A histidine in a loop between helices was the most distinctive residue of the site examined here. It belonged to the histidine-proline-aspartate motif characteristic of J domains, and the target was a J domain-containing protein from the TACK group, possibly represented by only one of its domains. The binder was an antibody Fv, numbered sequentially along each chain rather than by an antibody convention. All structures were modeled, and the effects on binding were computed estimates that no experiment had tested.

Target sequence: MVVHMSIKPIVTREDSLKERALQILNLRYLIEQDIKAAYRRRILEYHPDKHPEDEGNPNKLEEYKNKMMAINEAHELLLDLLQNIKIDRSKYSLLENTGMVQSLLPQNVKPAPLEKTEMELWKERYRDMI

Starting design: VH: EVQLVESGGGLVQPGGSLRLSCAASGFTISYYSMHWVRQAPGKGLEWVGWIKPKSGSTDYADSVKGRFTISADTSKNTAYLQMNSLRAEDTAVYYCARYYFPIDYWGQGTLVTVSS VL: DIQMTQSPSSLSASVGDRVTITCRASQDVRLKLAWYQQKPGKAPKLLIYSAEILRSGVPSRFSGSGSGTDFTLTISSLQPEDFATYYCQQNRNSPLTFGQGTKVEIK

Computed backbone of the complex, before any changes:
Amino acid sequence: MVVHMSIKPIVTREDSLKERALQILNLRYLIEQDIKAAYRRRILEYHPDKHPEDEGNPNKLEEYKNKMMAINEAHELLLDLLQNIKIDRSKYSLLENTGMVQSLLPQNVKPAPLEKTEMELWKERYRDMI
Amino acid sequence: EVQLVESGGGLVQPGGSLRLSCAASGFTISYYSMHWVRQAPGKGLEWVGWIKPKSGSTDYADSVKGRFTISADTSKNTAYLQMNSLRAEDTAVYYCARYYFPIDYWGQGTLVTVSS
Amino acid sequence: DIQMTQSPSSLSASVGDRVTITCRASQDVRLKLAWYQQKPGKAPKLLIYSAEILRSGVPSRFSGSGSGTDFTLTISSLQPEDFATYYCQQNRNSPLTFGQGTKVEIK
Repeated sequence: MVVHMSIKPIVTREDSLKERALQILNLRYLIEQDIKAAYRRRILEYHPDKHPEDEGNPNKLEEYKNKMMAINEAHELLLDLLQNIKIDRSKYSLLENTGMVQSLLPQNVKPAPLEKTEMELWKERYRDMI
Repeated sequence: EVQLVESGGGLVQPGGSLRLSCAASGFTISYYSMHWVRQAPGKGLEWVGWIKPKSGSTDYADSVKGRFTISADTSKNTAYLQMNSLRAEDTAVYYCARYYFPIDYWGQGTLVTVSS
Repeated sequence: DIQMTQSPSSLSASVGDRVTITCRASQDVRLKLAWYQQKPGKAPKLLIYSAEILRSGVPSRFSGSGSGTDFTLTISSLQPEDFATYYCQQNRNSPLTFGQGTKVEIK
């Protein structure tokens, strides 16, 4: 029954959302105190209370609002996972937006892909072997 | 300077209606959510509802749901609270407030008195 | 709806005292907790957001702590201008409910 060992779960959308949330919060581990500290650190980057120079710039404020909303989704998702709460994907639409997630990451870091088929995973492995 | 100015408060009989306005300056309401909070004389703060002016999306406290309607006119940079079927327990100072994770600016309020 | 309960409802303290006000949520509000100060005849004023972040311009004698359901506002050395009523508010879920308030009076 070697086939059972080769049946690898396809990366689910929930797995991809988890990885995106970890990327946004710059975390490697799902530790509650680290998630809280990362959340606070990330929202201070975009809260206008700490950026008075941007109060007169509506495009900046809109950008910051959207980033804070995505950081909040990342925070909520990781805490739901820690508490074994089933993920309601309708609450995490900003994490599904690849452009939004990219805007919160370093330029050279790509957002986790939302899902891959078995063929896409096989092609990646085959490419690396060449 | 961020400012919020409520107007339209006054004396009204039970069952009556009143419309409050919240004129905003120093920011554009389209980029925020706008909230209404009330405070009965000598009592605490009670959240009434919010609007996201860009989408028109709203939510309300159960105590006012079905009687109060929040709207916004982005061209006038103004939010509104339409209050219908008013009751004595609706007597309060009504504040409008800007929300940016959380409420960060408040108006000075307008008094609504519902009395026979 | 998330119920917010403050304790105490009122207190008297002397200038220089350390004052502690607590806020309990009926459900987990994560870090989505704000503290407001209101002086008589005035609108409320934001002091602290995200449970612990001090708003710019608020004196450093104010601090917040907590997460989940139990939160604390502390005034490390009470000043005469700190006479006010203090409210907590959760902003995790609509409706965005307030605590009932804590009135701080100078003895």

In the starting model, heavy-chain Y100 and F101 met that histidine, target H47, and the nearby helix bearing K65, M68 and M69. The light chain covered target residues from K36 to K50 and a stretch running from N72 to Q83.

The first mutant carried light-chain K32->Q, in CDR-L1. The lysine had rested against target Y39, hydrogen-bonded to N72 and formed a salt bridge with E76. Carrying this replacement, the binder was predicted to bind worse than the starting design, which was retained. Glutamine formed hydrogen bonds with Y39 and N72 but had no charge to offer E76, suggesting that neutral polar contacts were an insufficient substitute for the ion pair.

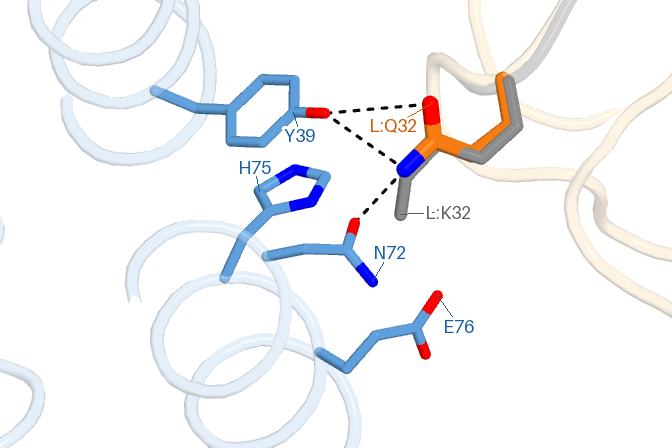
Light-chain K32->Q beside target Y39, N72, H75 and E76, with the old side chain in gray, the new one in orange and target residues in blue. The close-ups each come from a single predicted structure, whose polar contacts are dashed; the text goes by what most predictions agree on, which may be fewer bonds.

Heavy-chain Y31->T and S33->T were introduced together in CDR-H1. Y31 had lain against target P58 and E62, whereas S33 had made no persistent contact. With these replacements, the modeled binder gripped the target better and became the best design so far. T31 kept the contact with E62 and hydrogen-bonded to K65 through its backbone, while T33 remained out of contact. The smaller residue at position 31 may have let the loop approach the helix more closely, although an indirect contribution from T33 could not be excluded.

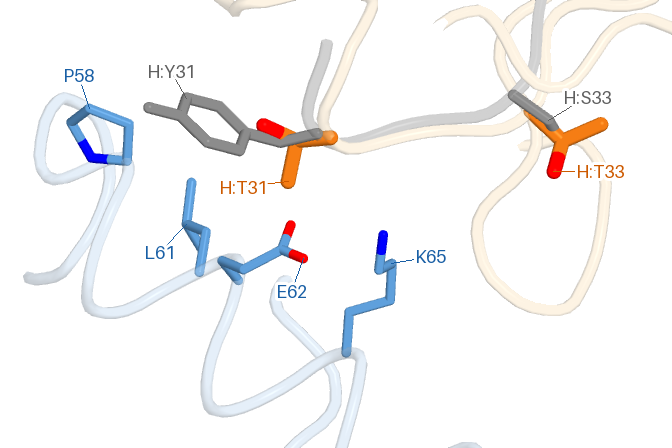
Heavy-chain Y31->T and S33->T, shown with target P58, L61, E62 and K65.

The next mutant combined light-chain D28->Q in CDR-L1 with R92->D in CDR-L3. D28 had hydrogen-bonded to target Q83, and R92 had paired with E76. This variant was expected to bind much less tightly than the best design so far and was set aside. Q28 only grazed Q83, D92 found no lasting partner, and light-chain R30 also lost its bond to Q83. Reversing a charge near the acidic E76 and D80 was a plausible cause, but the replacements were not tested separately.

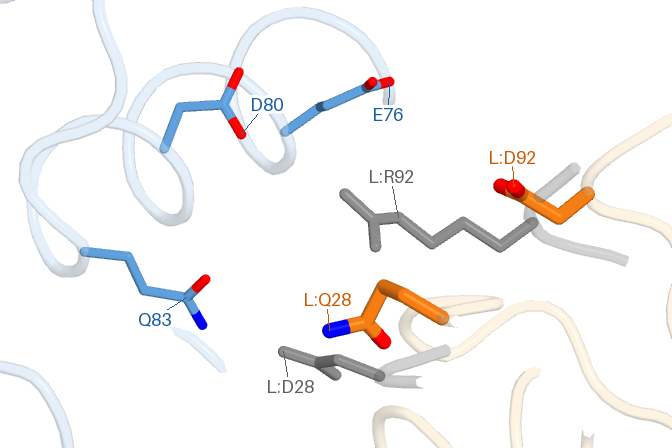
Light-chain R92->D and D28->Q near target E76, D80 and Q83.

Light-chain R55->G removed a CDR-L2 side chain that had only brushed target D49 and K50. Predicted affinity after this replacement was greatly reduced, and the arginine was kept. Glycine remained marginally in touch with D49, but light-chain I53 lost target I43, light-chain S56 lost its bond to the D49 backbone, and heavy-chain Y100 no longer packed against H47. These scattered losses suggested that the flexibility of glycine had unsettled the loop and its surroundings.

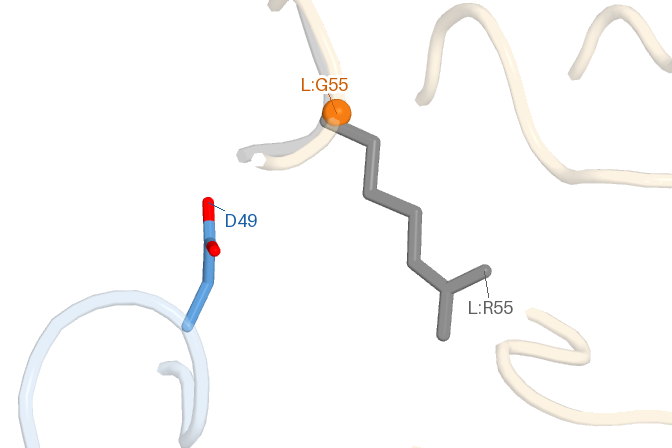
Light-chain R55->G beside target D49.

Heavy-chain Y32->K was then paired with light-chain R30->V. Y32 had scarcely reached target L61, while R30 had formed salt bridges with E76 and D80, leaned on L79 and hydrogen-bonded to Q83. Carrying this pair, the binder was predicted to bind far worse, and neither replacement was adopted. The complex could not be modeled reliably, so no new contacts could be assigned. Valine could not have reproduced the polar interactions of arginine, though the added lysine might also have been responsible.

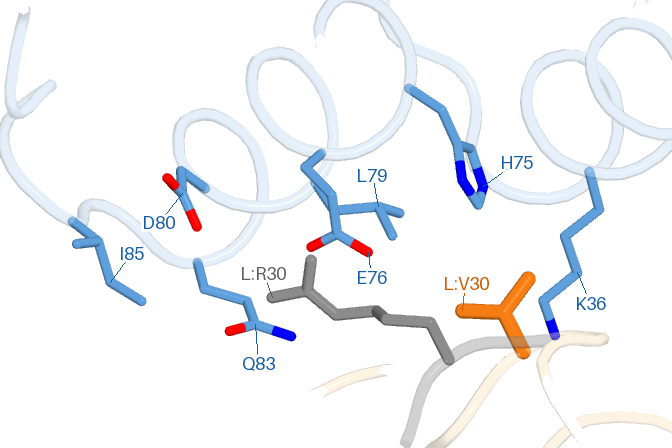
Light-chain R30->V with surrounding target residues, including E76, L79, D80 and Q83.

Another mutant joined heavy-chain Y100->L in CDR-H3 to light-chain I53->M in CDR-L2. Y100 had packed against target H47, P48, K65 and M68, hydrogen-bonding to H47 through its own backbone and to the backbone of K65. I53 had covered R40, I43 and L44. With these changes the computed grip on the target was weaker, leaving the best design so far unchanged. L100 retained P48, K65 and M68 but lost H47 and the hydrogen bonds, M53 lost I43, and the light-chain L54 backbone released K50. A poorer fit at either position could have accounted for the result.

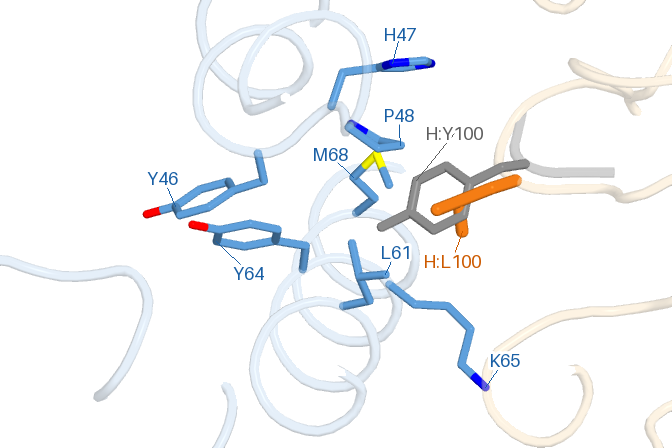
Heavy-chain Y100->L among target residues including H47, P48, K65 and M68.

Heavy-chain Y100->T altered the same tyrosine, between target H47 and K65, without a second replacement. Taken alone, this variant was expected to bind about as tightly as the best design so far, and it was not carried forward. Threonine preserved the backbone bond to H47 and the contact with P48, while heavy-chain F101 gained a contact with N72. The tyrosine side chain therefore seemed to offer little net advantage, perhaps provided that the backbone bond survived.

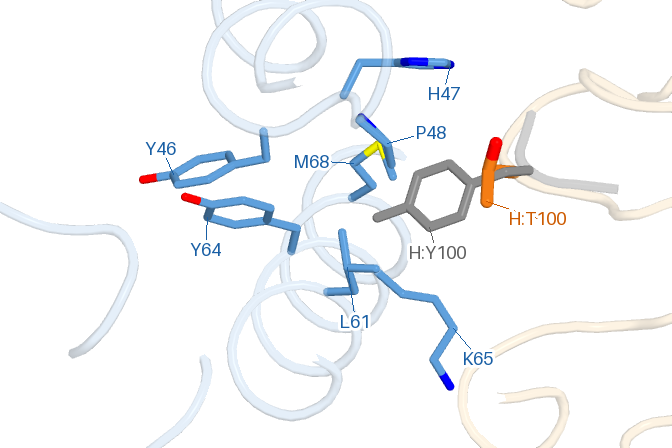
Heavy-chain Y100->T, shown with target H47, P48, Y64, K65, M68 and their neighbors.

Light-chain E52->P replaced a CDR-L2 glutamate that had lain along target R40 and formed a salt bridge with it. Modeled affinity was reduced, so the glutamate stayed. Proline still touched R40 but could not complement its charge, and neighboring light-chain I53 lost target I43. The missing ion pair and the constraint that proline places on a backbone may both have contributed.

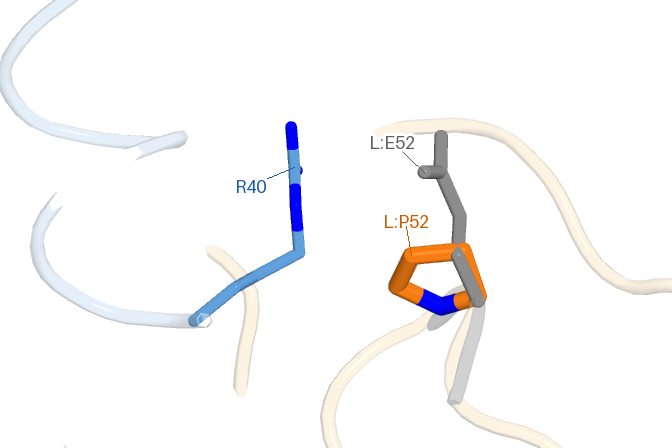
Light-chain E52->P beside target R40.

Light-chain K32->R was next combined with N91->Y in CDR-L3. K32 had engaged target Y39, N72 and E76, and N91 had had no regular partner. Carrying these replacements, the binder was predicted to bind better and became the best design so far. R32 kept the E76 salt bridge and the bond to N72, adding hydrogen bonds to H75 and the N72 backbone. Its broad guanidinium group plausibly suited this polar patch by supplying extra donors while preserving the charge. Y91 made no sustained contact, but an effect on loop packing remained possible.

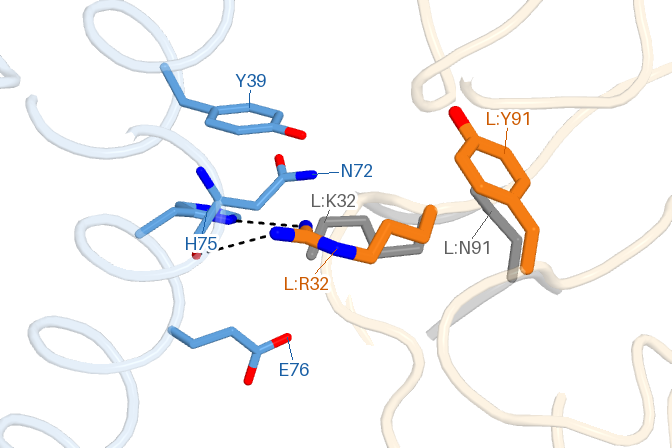
Light-chain K32->R and N91->Y with target Y39, N72, H75 and E76.

Heavy-chain K54->N, in CDR-H2, replaced a lysine that had formed a salt bridge with target E62. With asparagine, the modeled binder gripped the target about as well as before, and the lysine was retained. N54 made no stable contact. The bridge apparently contributed little, as is common for ion pairs exposed to water.

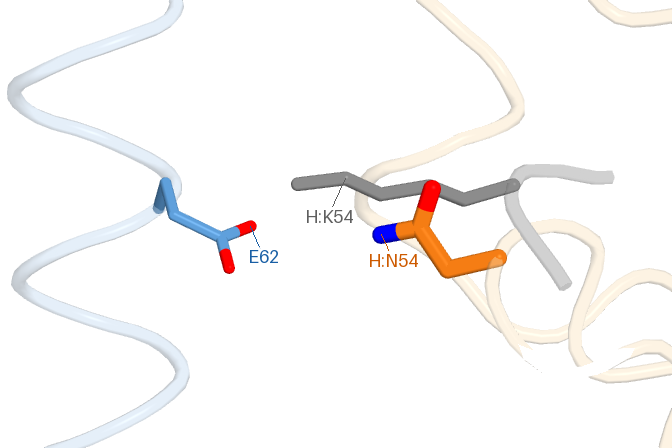
Heavy-chain K54->N near target E62.

Heavy-chain F101->D accompanied light-chain R32->Y in the following mutant. F101 had packed against target K65, M68 and M69, with its backbone bonded to H47, and R32 had bound N72, H75 and E76. This variant was expected to bind far less tightly and was discarded. D101 kept H47 and M68 and hydrogen-bonded to N72, but lost K65 and M69. Y32 lay against Y39 and hydrogen-bonded to H75 and E76 without a salt bridge. Placing a carboxylate beside methionines and removing the cation beside E76 were both likely penalties, although their shares were unresolved.

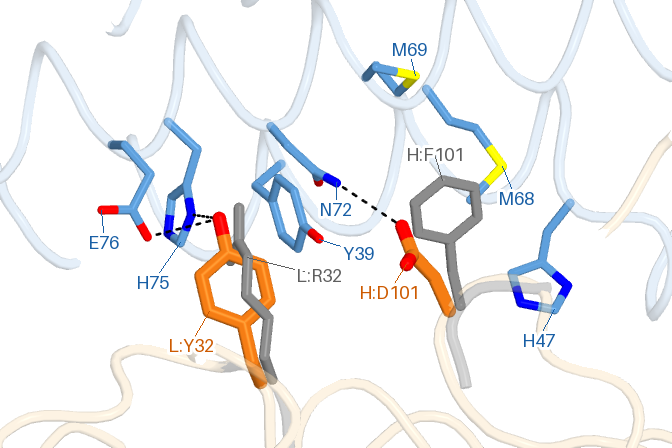
Light-chain R32->Y and heavy-chain F101->D with target Y39, H47, M68, M69, N72, H75 and E76.

Heavy-chain Y100->F removed only the hydroxyl from a residue that, at this stage, packed against target P48 and K65 and hydrogen-bonded to H47 and the L61 and K65 backbones. Predicted affinity improved, making this the best design so far. F100 kept the backbone bond to H47 and nestled among H47, P48, Y64, K65 and M68. The ring probably settled better without a hydroxyl to accommodate. This would also explain why threonine had matched tyrosine, whose extra packing may have been offset by its polar tip.

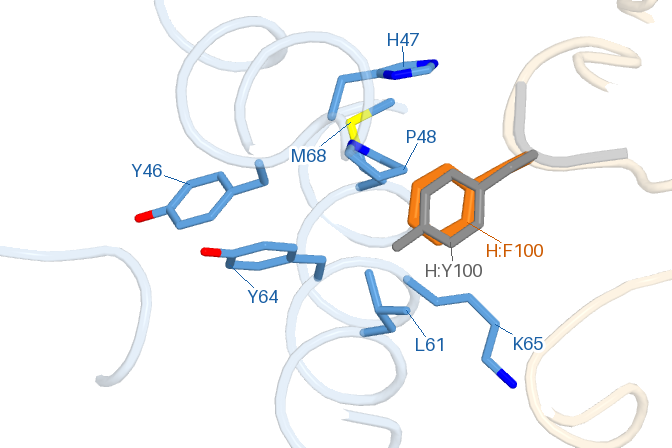
Heavy-chain Y100->F among target residues including H47, P48, Y64, K65 and M68.

Light-chain S50->T and R55->L both lay in CDR-L2, where S50 had made glancing contact with target Y39 and I43, and R55 with D49 and K50. Carrying them, the binder was predicted to bind much like the best design so far, and they were not kept. T50 packed against Y39 and L55 against D49, while heavy-chain R98 lost its salt bridge with E55. Given the earlier glycine result, position 55 seemed to need a substantial side chain more than a positive charge.

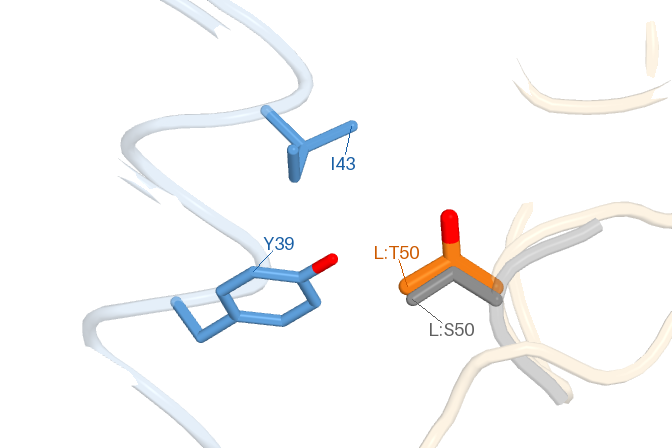
Light-chain S50->T beside target Y39 and I43.

Light-chain L31->F was tested with light-chain E52->T. L31 had fitted against target K36, Y39 and H75, and E52 by then formed its salt bridge with K36. With these replacements, the computed grip was much weaker, and both were rejected. F31 added a contact with R40, but T52 merely skimmed R40, and the bonds from light-chain D28 to Q83 and from light-chain R32 to H75 disappeared. The larger ring may have displaced CDR-L1, the lost acid may have mattered, or both.

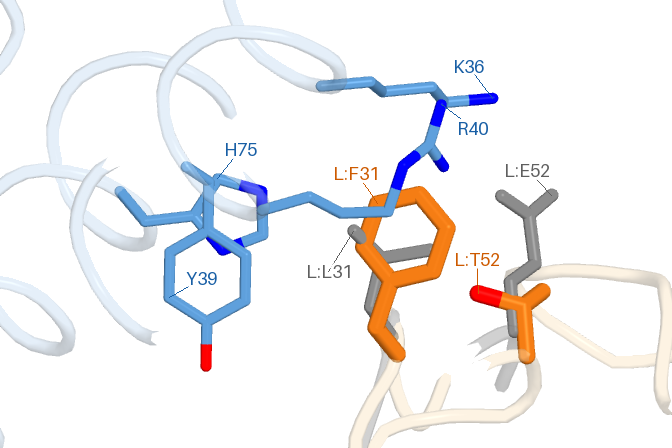
Light-chain L31->F and E52->T with target K36, Y39, R40 and H75.

The best design overall thus carried heavy-chain Y31->T, S33->T and Y100->F with light-chain K32->R and N91->Y. It was predicted to bind far better than the starting design, and its interface was modeled with confidence.

Final design: VH: EVQLVESGGGLVQPGGSLRLSCAASGFTISTYTMHWVRQAPGKGLEWVGWIKPKSGSTDYADSVKGRFTISADTSKNTAYLQMNSLRAEDTAVYYCARYFFPIDYWGQGTLVTVSS VL: DIQMTQSPSSLSASVGDRVTITCRASQDVRLRLAWYQQKPGKAPKLLIYSAEILRSGVPSRFSGSGSGTDFTLTISSLQPEDFATYYCQQYRNSPLTFGQGTKVEIK

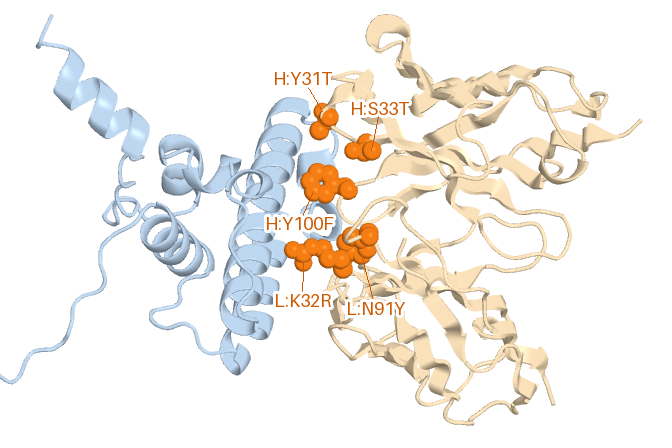
The whole final complex, with the target in pale blue, the binder in pale orange and side chains differing from the start as orange spheres.

The predictions favored nonpolar rings at heavy-chain 100 and 101, packed between target H47 and the helix bearing Y64, K65, M68 and M69, with their backbones bonded to H47. They also favored arginines at light-chain 30, 32 and 92 facing the acidic patch of E76 and D80, and an acid at light-chain 52 near K36 and R40. Leucine at light-chain 31, isoleucine at light-chain 53 and threonines at heavy-chain 31 and 33 completed the preferred design, although these choices, like several of the others, rested on paired replacements. The charge at heavy-chain 54 appeared dispensable. The models argued against removing or reversing positive charge near target E76, placing an acid at heavy-chain 101, and introducing proline at light-chain 52 or glycine at light-chain 55.